Target, a DUF4406 domain-containing protein from Ruminiclostridium: MFNKKLVYVCSPVKGDIEENITRAKEYCKTVLIMGYIPIAPHVTFNGILNDKVQQERETALALGLELVKHCDEVWVFGNVISEGMQGEIELAKQIGIPVKTVLHTGGTEEAEQNNN

Starting antibody Fv: VH: EVQLQQSGPELVQPGASVKISCKTSGYTFTEDVIHWVKQSHGKSLEWIGGILPGLDVASYKQSFKDKATLTVDKSSSTAYMELNSLTSEDSAVYYCATQLFKYWGQGTLVTVSA VL: DILLTQSPAILSVSPGERVSFSCRASQSVSNDLHWFQQRINGSPRLLIEYATKLASGIPSRFSGSGSGTDFTLTINSVESEDIADYYCQQLNSFPPTFGSGTKLEIK

The two are predicted to dock like this:
């Protein structure tokens, strides 16, 4: 049965949003296979908050930061660290939540710098 | 009593594929991850990937993503691993394990002929 | 990937002796470090989970200690049935990784 540990899935959204969300779902599968609970607000908000509308993007980022505070760990996926991802990583470090980089990502994610 | 029974040894030619089975009993198949582990001759254990049968969700170590495919048959409580494009480097004993590696199958020897 | 380095590669002891196996992680794995025994032609057998907890059905002569990066498995009085390879494993970080192994020989 699953461990109750909550893992924040830190990965890109901006850029090719559809591809990035697809990759984020694969990252959630990795968290599940390790026996943890994935928290992926960018997957959750897809189709609810439009990342191309500035105010909705700012809201999504703020809600993501609040969710980081409730997670036991932050796992960083992908080859590129966007500004939004950097904010999540910095908050986790500031409040003492472990940050882990997962270098073995699946999918076809291109190494492109994203401004979250 | 949890048991994992694996299929028997395989002798295969380079370039072929092989499909190894892991039949489970003694627990609810859909509630725990089945992990697959490689042990090459004279070498340590290497995690290949895992599959959660209830959701049909799998994740792999990067080096195995193009080599291994994990599937399940829920009706028979059996997990499968298919290895493709076999080379001599794939010759090893392969294990399935569940409940965070508490229970292991007996292993399946795969030998890829030169 | 987290590298687990086990030392020494081979331990050779007499029956009744106390023996210790070392496992060192390349970065902290907290207490998410587990020990396995593998006898010749056998499957891995869980001995110790979470660094210190004796697994069900494992003799009390086995014990584990450590946290973070340095871990030890101890057999306080080695028996002939303990001839095996011993592996540590971390589950703290993806992917799961295993140590290089230590072979126990009985003189």
């Amino acid at each position: 049965m699953f461990n109750k540990k909550l893992v924040y899935v830190c990965s890109p959204v901006k850029g090719d949003i559809e591809e990035n969300i697809t990759r984020a779902k694969e990252y959630c599968k990795t968290v599940l296979i390790m026996g943890y609970i994935p928290i992926a607000p960018h997957v959750t908000f897809n189709g609810i908050l439009n990342d191309k509308v500035q105010q909705e993007r700012e809201t999504a980022l703020a809600l993501g930061l609040e969710l980081v505070k409730h997670c036991d760990e932050v796992w960083v996926f992908g080859n590129v660290i966007s500004e939004g991802m950097q904010g999540e990583i910095e908050l986790a470090k500031q409040i003492g939540i472990p940050v882990k980089t997962v270098l073995h990502t699946g999918g076809t994610e291109e190494a492109e710098q994203n401004n979250n | 009593e949890v048991q994992l029974q694996q299929s028997g040894p395989e002798l295969v030619q380079p370039g072929a594929s092989v499909k190894i089975s892991c039949k489970t009993s003694g627990y609810t198949f859909t509630e725990d991850v089945i992990h697959w582990v490689k042990q090459s001759h004279g070498k340590s254990l290497e995690w290949i990937g895992g599959i959660l049968p209830g959701l049909d969700v799998a994740s792999y170590k990067q080096s195995f993503k193009d080599k291994a495919t994990l599937t399940v048959d829920k009706s028979s409580s059996t997990a499968y691993m298919e290895l493709n494009s076999l080379t001599s480097e794939d010759s090893a004993v392969y294990y399935c394990a569940t409940q965070l590696f508490k229970y292991w199958g007996q292993g399946t020897l795969v030998t890829v002929s030169a | 990937d987290i590298l687990l380095t086990q030392s020494p590669a081979i331990l050779s002891v007499s029956p009744g002796e106390r023996v210790s196996f070392s496992c060192r992680a390349s970065q902290s794995v907290s207490n998410d470090l587990h020990w396995f025994q593998q006898r010749i032609n056998g499957s891995p057998r869980l001995l110790i989970e979470y660094a210190t907890k004796l697994a069900s059905g494992i003799p009390s002569r086995f014990s584990g200690s450590g946290s973070g990066t340095d871990f030890t498995l101890t057999i306080n009085s080695v028996e002939s049935e303990d001839i095996a390879d011993y592996y540590c494993q971390q589950l703290n970080s993806f992917p799961p990784t295993f140590g290089s192994g230590t072979k126990l020989e009985i003189k």

Antibody residues carry VH or VL and are numbered sequentially along each chain; residues without a prefix belong to the target. The site centres on a helix bearing Lys29, Thr30, Ile33 and Met34, beside a strand bearing Lys100 and Val102.

Initially, VH Val33, VH Trp47 and VH Ser59 gather around Ile33. The serine also hydrogen-bonds to Thr30, and VH Val57 rests against Lys29. VL Phe94 covers Thr30, Met34 and Val102, VL Pro96 meets Met34, and VL Asn92 hydrogen-bonds to Lys100.

All structures and binding outcomes here are predictions, with no measurements behind them. Each round alters the parent sequence, the best design so far, and is compared with it.

Does VH p.Val33Pro leave the target more firmly bound? No, less firmly in the prediction, so the parent sequence stays. The valine, in CDR-H1, packs against Ile33, while the proline variant cannot be placed reliably. Proline restricts the backbone and lacks an amide hydrogen, which may distort this part of the loop.

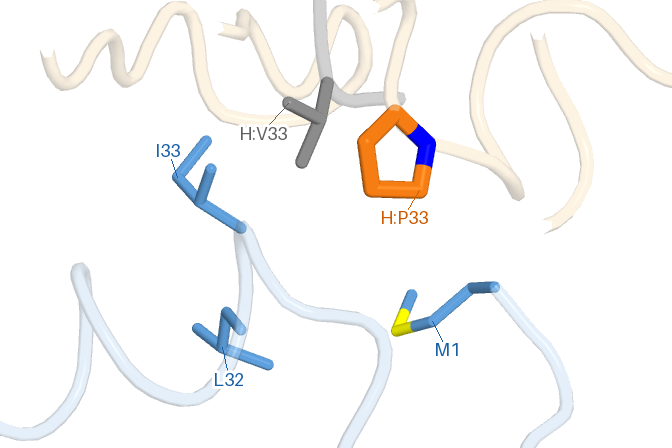
VH p.Val33Pro near Met1, Leu32 and Ile33, with the old side chain gray, the new one orange and target residues blue. Here and below, any dashes link polar atoms that lie close in one sampled model; the description keeps to bonds found in a majority of the models.

What would you expect from VL p.Asp32Glu + p.Asn92Tyr? Expect stronger binding; both changes enter the parent sequence. In CDR-L1, the aspartate only grazes Tyr36. The longer glutamate hydrogen-bonds to it and forms salt bridges with Lys5 and Lys100, although it also approaches the like-charged Glu73. In CDR-L3, tyrosine keeps the backbone hydrogen bond to Lys100 and trades asparagine's other bond for packing, as suits a ring beside lysine's long carbon chain. The antibody also shifts, and neither change can be credited alone.

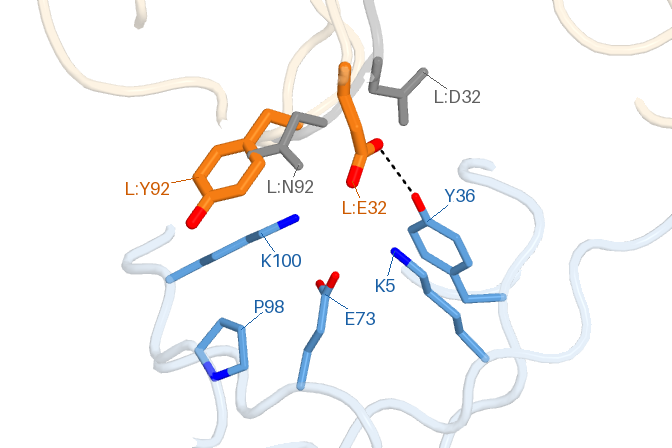
VL p.Asp32Glu + p.Asn92Tyr with Lys5, Tyr36, Glu73, Pro98 and Lys100.

What does VH p.Asp32Gly + VL p.Glu32Met do to binding? It weakens predicted binding and is dropped. VH Asp32, in CDR-H1, lies against Met1 and hydrogen-bonds to its backbone; glycine keeps no lasting contact. The uncharged VL methionine loses glutamate's salt bridges and its bond to Tyr36, and the antibody moves. Either loss of polar contacts could be responsible.

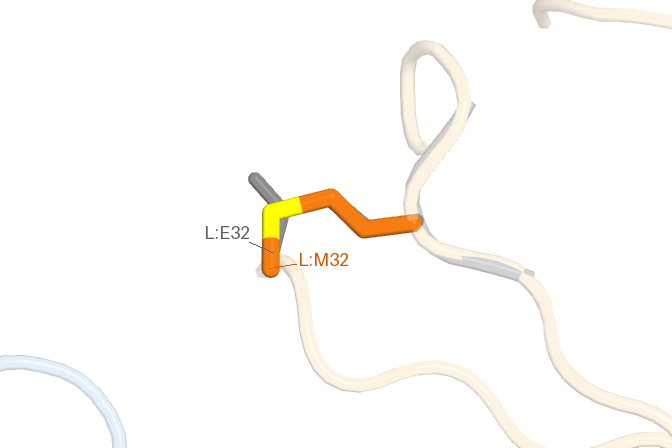
VL p.Glu32Met, with the old binder laid onto the new pose.

Would VH p.Ser59Arg hold the target more firmly? No, far less firmly by prediction, and serine stays. This small CDR-H2 residue bonds to Thr30 while fitting against Ile33. Arginine yields no dependable arrangement of the complex, plausibly because its long, charged side chain has no room against the helix.

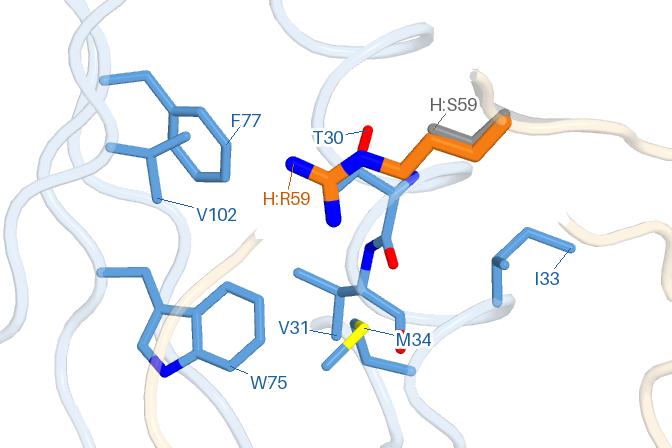
VH p.Ser59Arg laid onto the earlier pose, with target residues including Thr30, Ile33 and Met34.

What should we expect of VH p.Gly50Met + p.Leu52Trp? Expect much weaker binding, so neither is kept. In CDR-H2, the glycine just brushes Ile33, and the leucine lies against Phe2 and Leu32. With both enlarged, the antibody's position becomes uncertain. Crowding is a reasonable guess, though either residue could cause it.

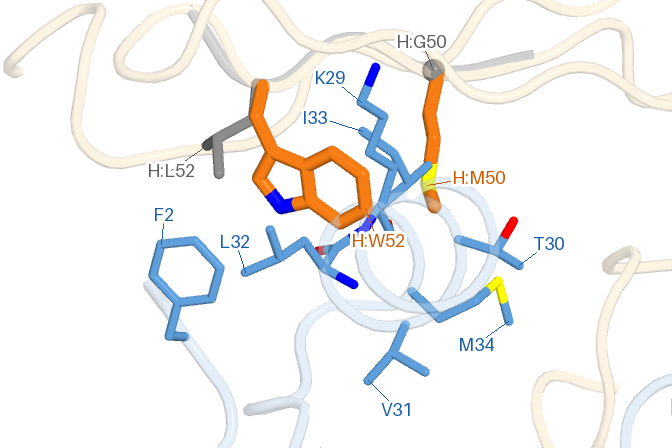
VH p.Gly50Met + p.Leu52Trp laid onto the earlier pose, near Phe2 and Lys29 through Met34.

How does VH p.Leu100Gln affect binding? It strengthens modelled binding and joins the parent sequence. This CDR-H3 leucine scarcely reaches Met34, and glutamine only skims Met34 and Gly35. Elsewhere, VH Leu55 gains packing against Leu32 while VH Leu52 loses Phe2. A polar amide may suit the interface edge better, but these faint contacts do not clearly explain the gain.

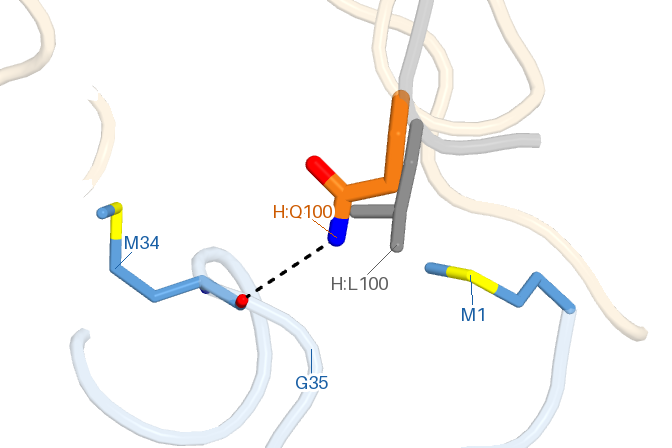
VH p.Leu100Gln with Met1, Met34 and Gly35.

Do you think VL p.Ser93Asn gives a firmer hold? Yes, a firmer one is predicted, and the change is carried forward. Serine, in CDR-L3, makes only glancing contact with Met34 and Thr101. Asparagine hydrogen-bonds to the backbone of Thr101, suggesting that its longer side chain has the reach to engage the strand.

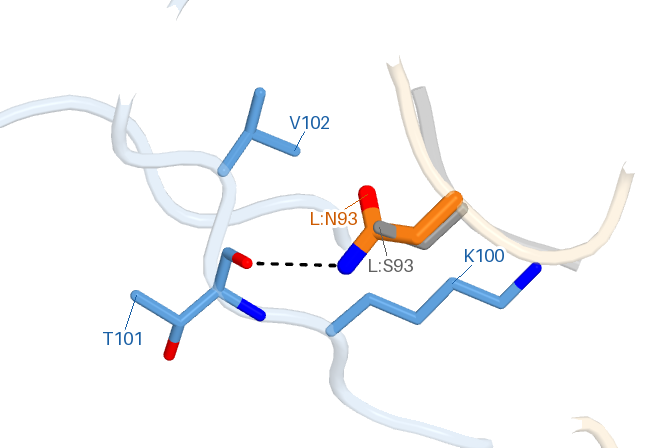
VL p.Ser93Asn beside Lys100, Thr101 and Val102.

What would you expect if VH p.Thr30Leu were applied? Expect roughly unchanged binding, leaving the parent sequence as it is. Neither residue at this CDR-H1 position touches the target consistently, so the added hydrophobic surface apparently finds no partner.

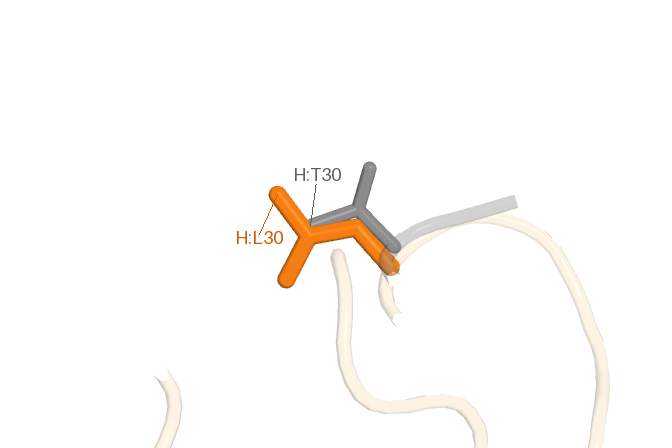
VH p.Thr30Leu, with no target residue close enough to draw.

What happens to binding with VH p.Val33Leu + VL p.Phe94Ala? It weakens greatly in the prediction, and the pair is discarded. The valine sits against Ile33, while the CDR-L3 phenylalanine now spans Thr30, Met34, Val102, His104 and Thr105. The variant has no trustworthy placement. Removing the ring probably leaves a hollow, and leucine may crowd Ile33, but the effects cannot be separated.

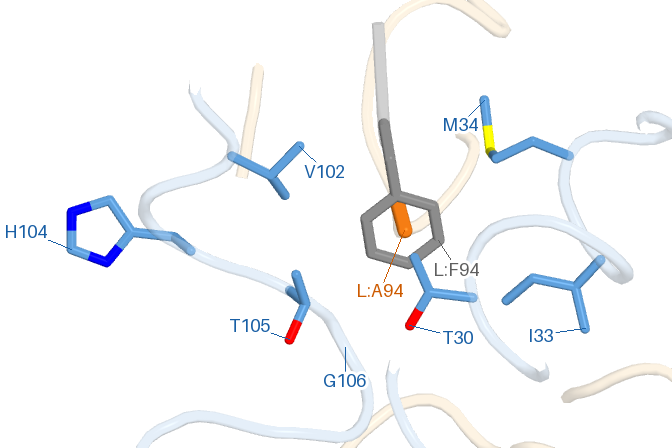
VL p.Phe94Ala among target residues including Thr30, Met34, Val102, His104 and Thr105.

Is the target bound more firmly after VH p.Val33Phe + p.Ala58Tyr? No, computed binding is far weaker, and neither is retained. The valine packs against Ile33, and the CDR-H2 alanine lightly touches Lys29 and Ile33. Two aromatic rings may be too bulky here, although the variant's position is too uncertain to identify a clash.

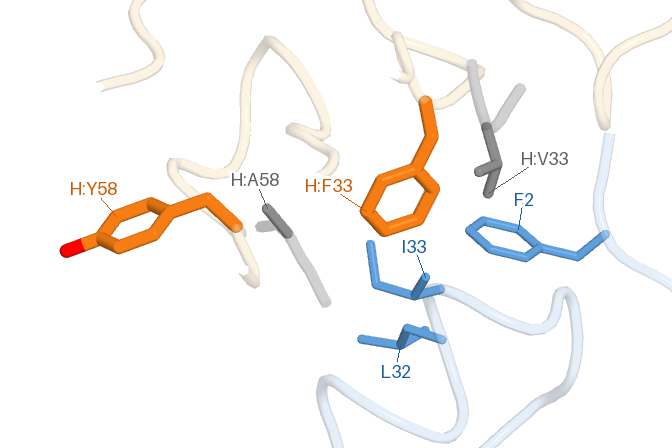
VH p.Val33Phe + p.Ala58Tyr with Phe2, Leu32 and Ile33.

What would you anticipate from VH p.Glu31Leu? Expect about the same binding; glutamate stays. This CDR-H1 position swaps a passing contact with Phe2 for equally faint ones with Met1 and Lys4. VH Gln100 gains a hydrogen bond to the Met34 backbone while VH Ser59 loses its bond to Thr30, perhaps an even trade.

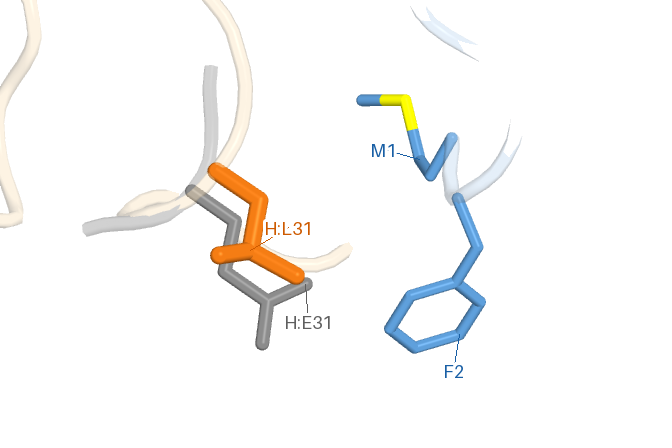
VH p.Glu31Leu near Met1 and Phe2.

What does VH p.Val57Ile + p.Gln100Leu do to binding? It sharply weakens predicted binding and is set aside. In CDR-H2, isoleucine rests against Lys29 as valine does, while the restored leucine loses glutamine's light touch on Met34 and Gly35. The antibody shifts, and VH Leu52 and VH Leu55 both lose Leu32. Undoing the earlier gain probably contributes, and the larger isoleucine may help displace the loop.

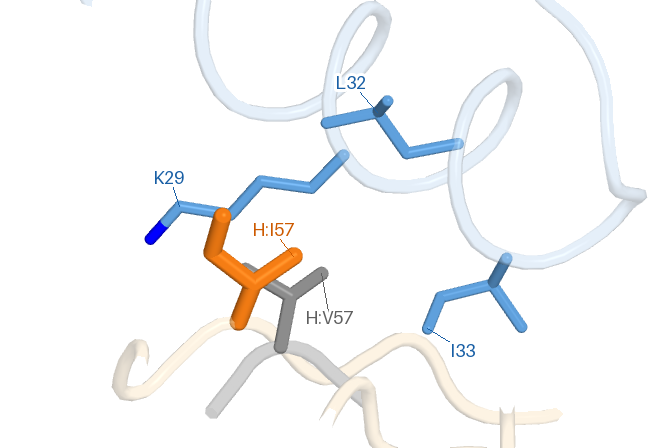
VH p.Val57Ile with Lys29, Leu32 and Ile33.

Does VH p.Val57Leu + VL p.Asn93His tighten the hold? No, the modelled hold is much looser, so the parent sequence stands. Leucine still meets Lys29, but histidine gives up the bond to the Thr101 backbone and merely grazes Lys100. In the shifted complex, VH Leu52 and VH Leu55 again lose Leu32, and VL Phe94 loses His104. VL Glu32 recovers a salt bridge to Lys5 that has lapsed in the parent sequence, apparently too little to compensate.

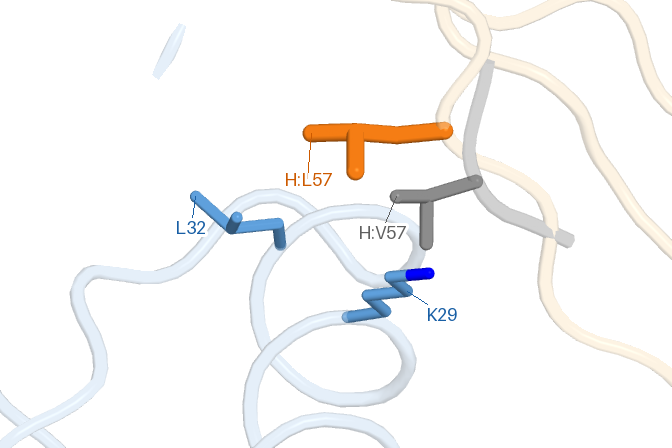
VH p.Val57Leu beside Lys29 and Leu32.

What would you expect with VH p.Glu31Phe + p.Gly50Asp? Expect far weaker binding; both are dropped. The glutamate hardly reaches Phe2, the glycine brushes Ile33, and the variant cannot be positioned with confidence. Since VH position 31 tolerates leucine, suspicion falls on placing a charged aspartate beside hydrophobic Ile33, though that change is not tested alone.

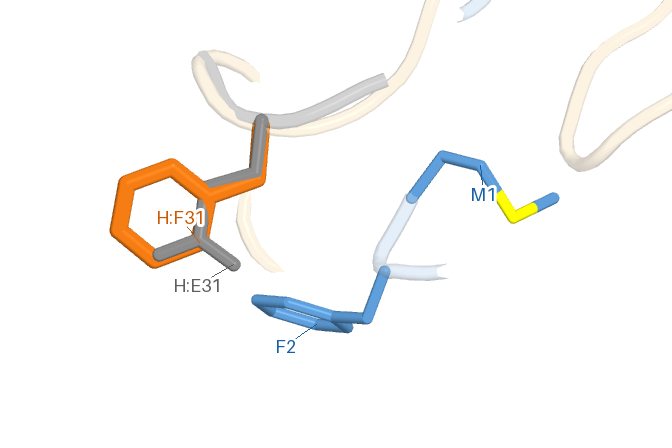
VH p.Glu31Phe laid onto the earlier pose, near Met1 and Phe2.

What does VH p.Ile34Thr do? Nothing notable: predicted binding holds steady, and isoleucine remains. Neither side chain at this CDR-H1 position keeps contact with the target. VH Gln100 picks up a hydrogen bond to the Met34 backbone, without evident benefit.

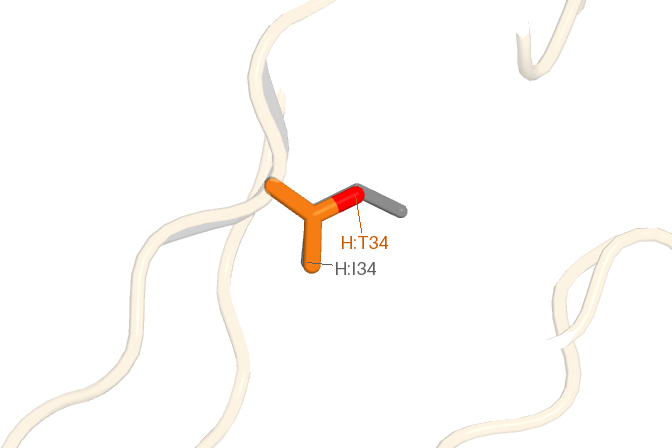
VH p.Ile34Thr, with no target residue near enough to show.

Would the target be held more firmly with VL p.Phe94Ile? No, less firmly by prediction, so phenylalanine stays. Isoleucine retains Thr30 and Met34 but loses Val102, His104 and Thr105. The antibody moves, with VH Ser59 losing its Thr30 bond and VH Gln100 gaining one to the Met34 backbone. Hydrophobicity alone seems insufficient: the broad ring probably matters because it bridges helix, strand and loop.

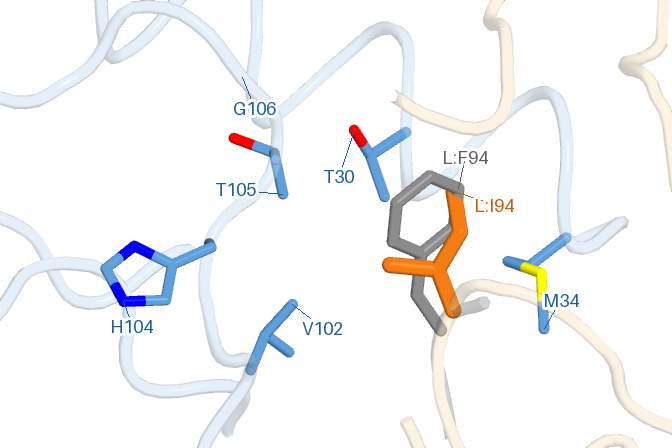
VL p.Phe94Ile with Thr30, Met34, Val102, His104, Thr105 and Gly106.

What should follow from VH p.Glu31Asn? Expect essentially unchanged binding, and the change is not adopted. Glutamate skims Phe2, and asparagine skims Met1 and Phe2. As with leucine, removing the charge seems to matter little at this peripheral position.

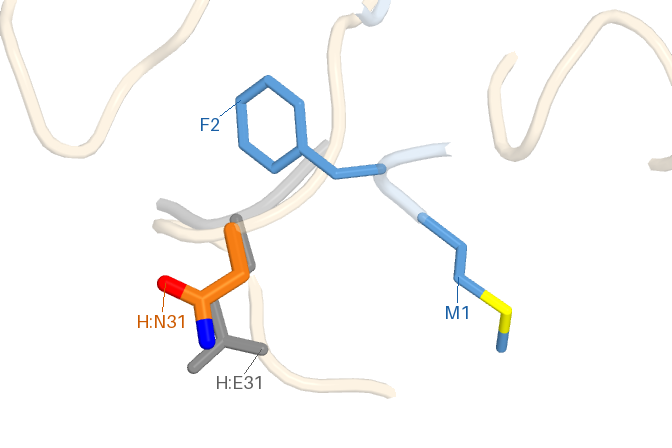
VH p.Glu31Asn beside Met1 and Phe2.

How does VH p.Leu52Ile affect binding? It weakens computed binding, so leucine is retained. Leucine packs against Leu32, whereas isoleucine reaches Phe2, Leu32 and Ile33. VH Val57 also gains Leu32 and Ile33, but VH Leu55 loses Leu32. Branching nearer the backbone may disturb the loop's fit, though the contacts alone do not explain the decline.

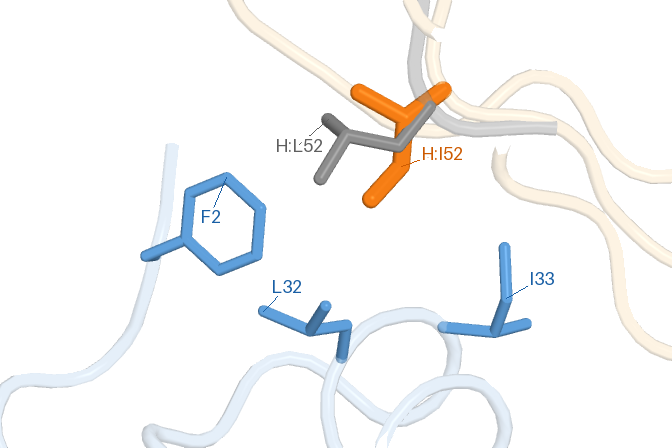
VH p.Leu52Ile with Phe2, Leu32 and Ile33.

The best design overall carries VH p.Leu100Gln + VL p.Asp32Glu + VL p.Asn92Tyr + VL p.Ser93Asn. It is predicted to bind far better than the starting antibody, with moderate confidence in the modelled interface.

Its sequence is: VH: EVQLQQSGPELVQPGASVKISCKTSGYTFTEDVIHWVKQSHGKSLEWIGGILPGLDVASYKQSFKDKATLTVDKSSSTAYMELNSLTSEDSAVYYCATQQFKYWGQGTLVTVSA VL: DILLTQSPAILSVSPGERVSFSCRASQSVSNELHWFQQRINGSPRLLIEYATKLASGIPSRFSGSGSGTDFTLTINSVESEDIADYYCQQLYNFPPTFGSGTKLEIK

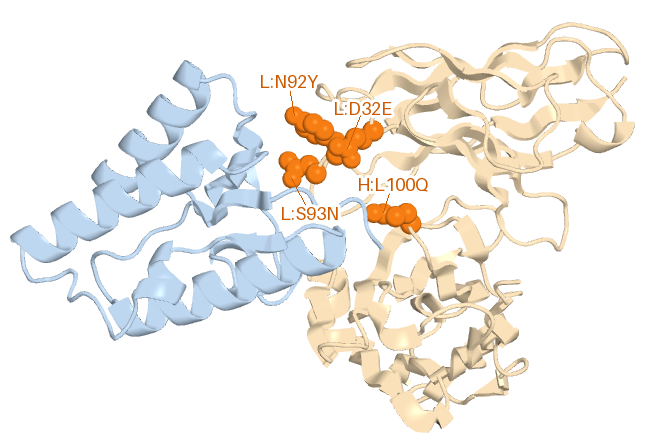
The whole final complex, with the target pale blue, the binder pale orange and side chains that differ from the start as orange spheres.

The predictions favor a close, largely hydrophobic fit around the target helix. VH Val33 and VH Trp47 meet Ile33, alongside a small hydroxyl at VH Ser59 for Thr30. VH Leu52 and VH Leu55 cover Leu32, VH Val57 meets Lys29, and VL Pro96 meets Met34. VL position 94 is best served by a broad aromatic ring reaching from the helix to Val102, His104 and Thr105.

Around that core, they favor amides at VH position 100 and VL position 93, the latter bonding to the Thr101 backbone. VL Glu32 and VL Tyr92 are favored as a pair, engaging Tyr36 and Lys100, although the glutamate's salt bridges do not persist in the final model. The single changes tried at VH positions 30, 31 and 34 offer little.

The predictions disfavor proline at VH position 33, isoleucine at VH position 52, arginine at VH position 59 and loss of the VL Phe94 ring. Extra bulk at VH positions 33, 50, 57 and 58 also looks risky, though that evidence comes only from paired changes.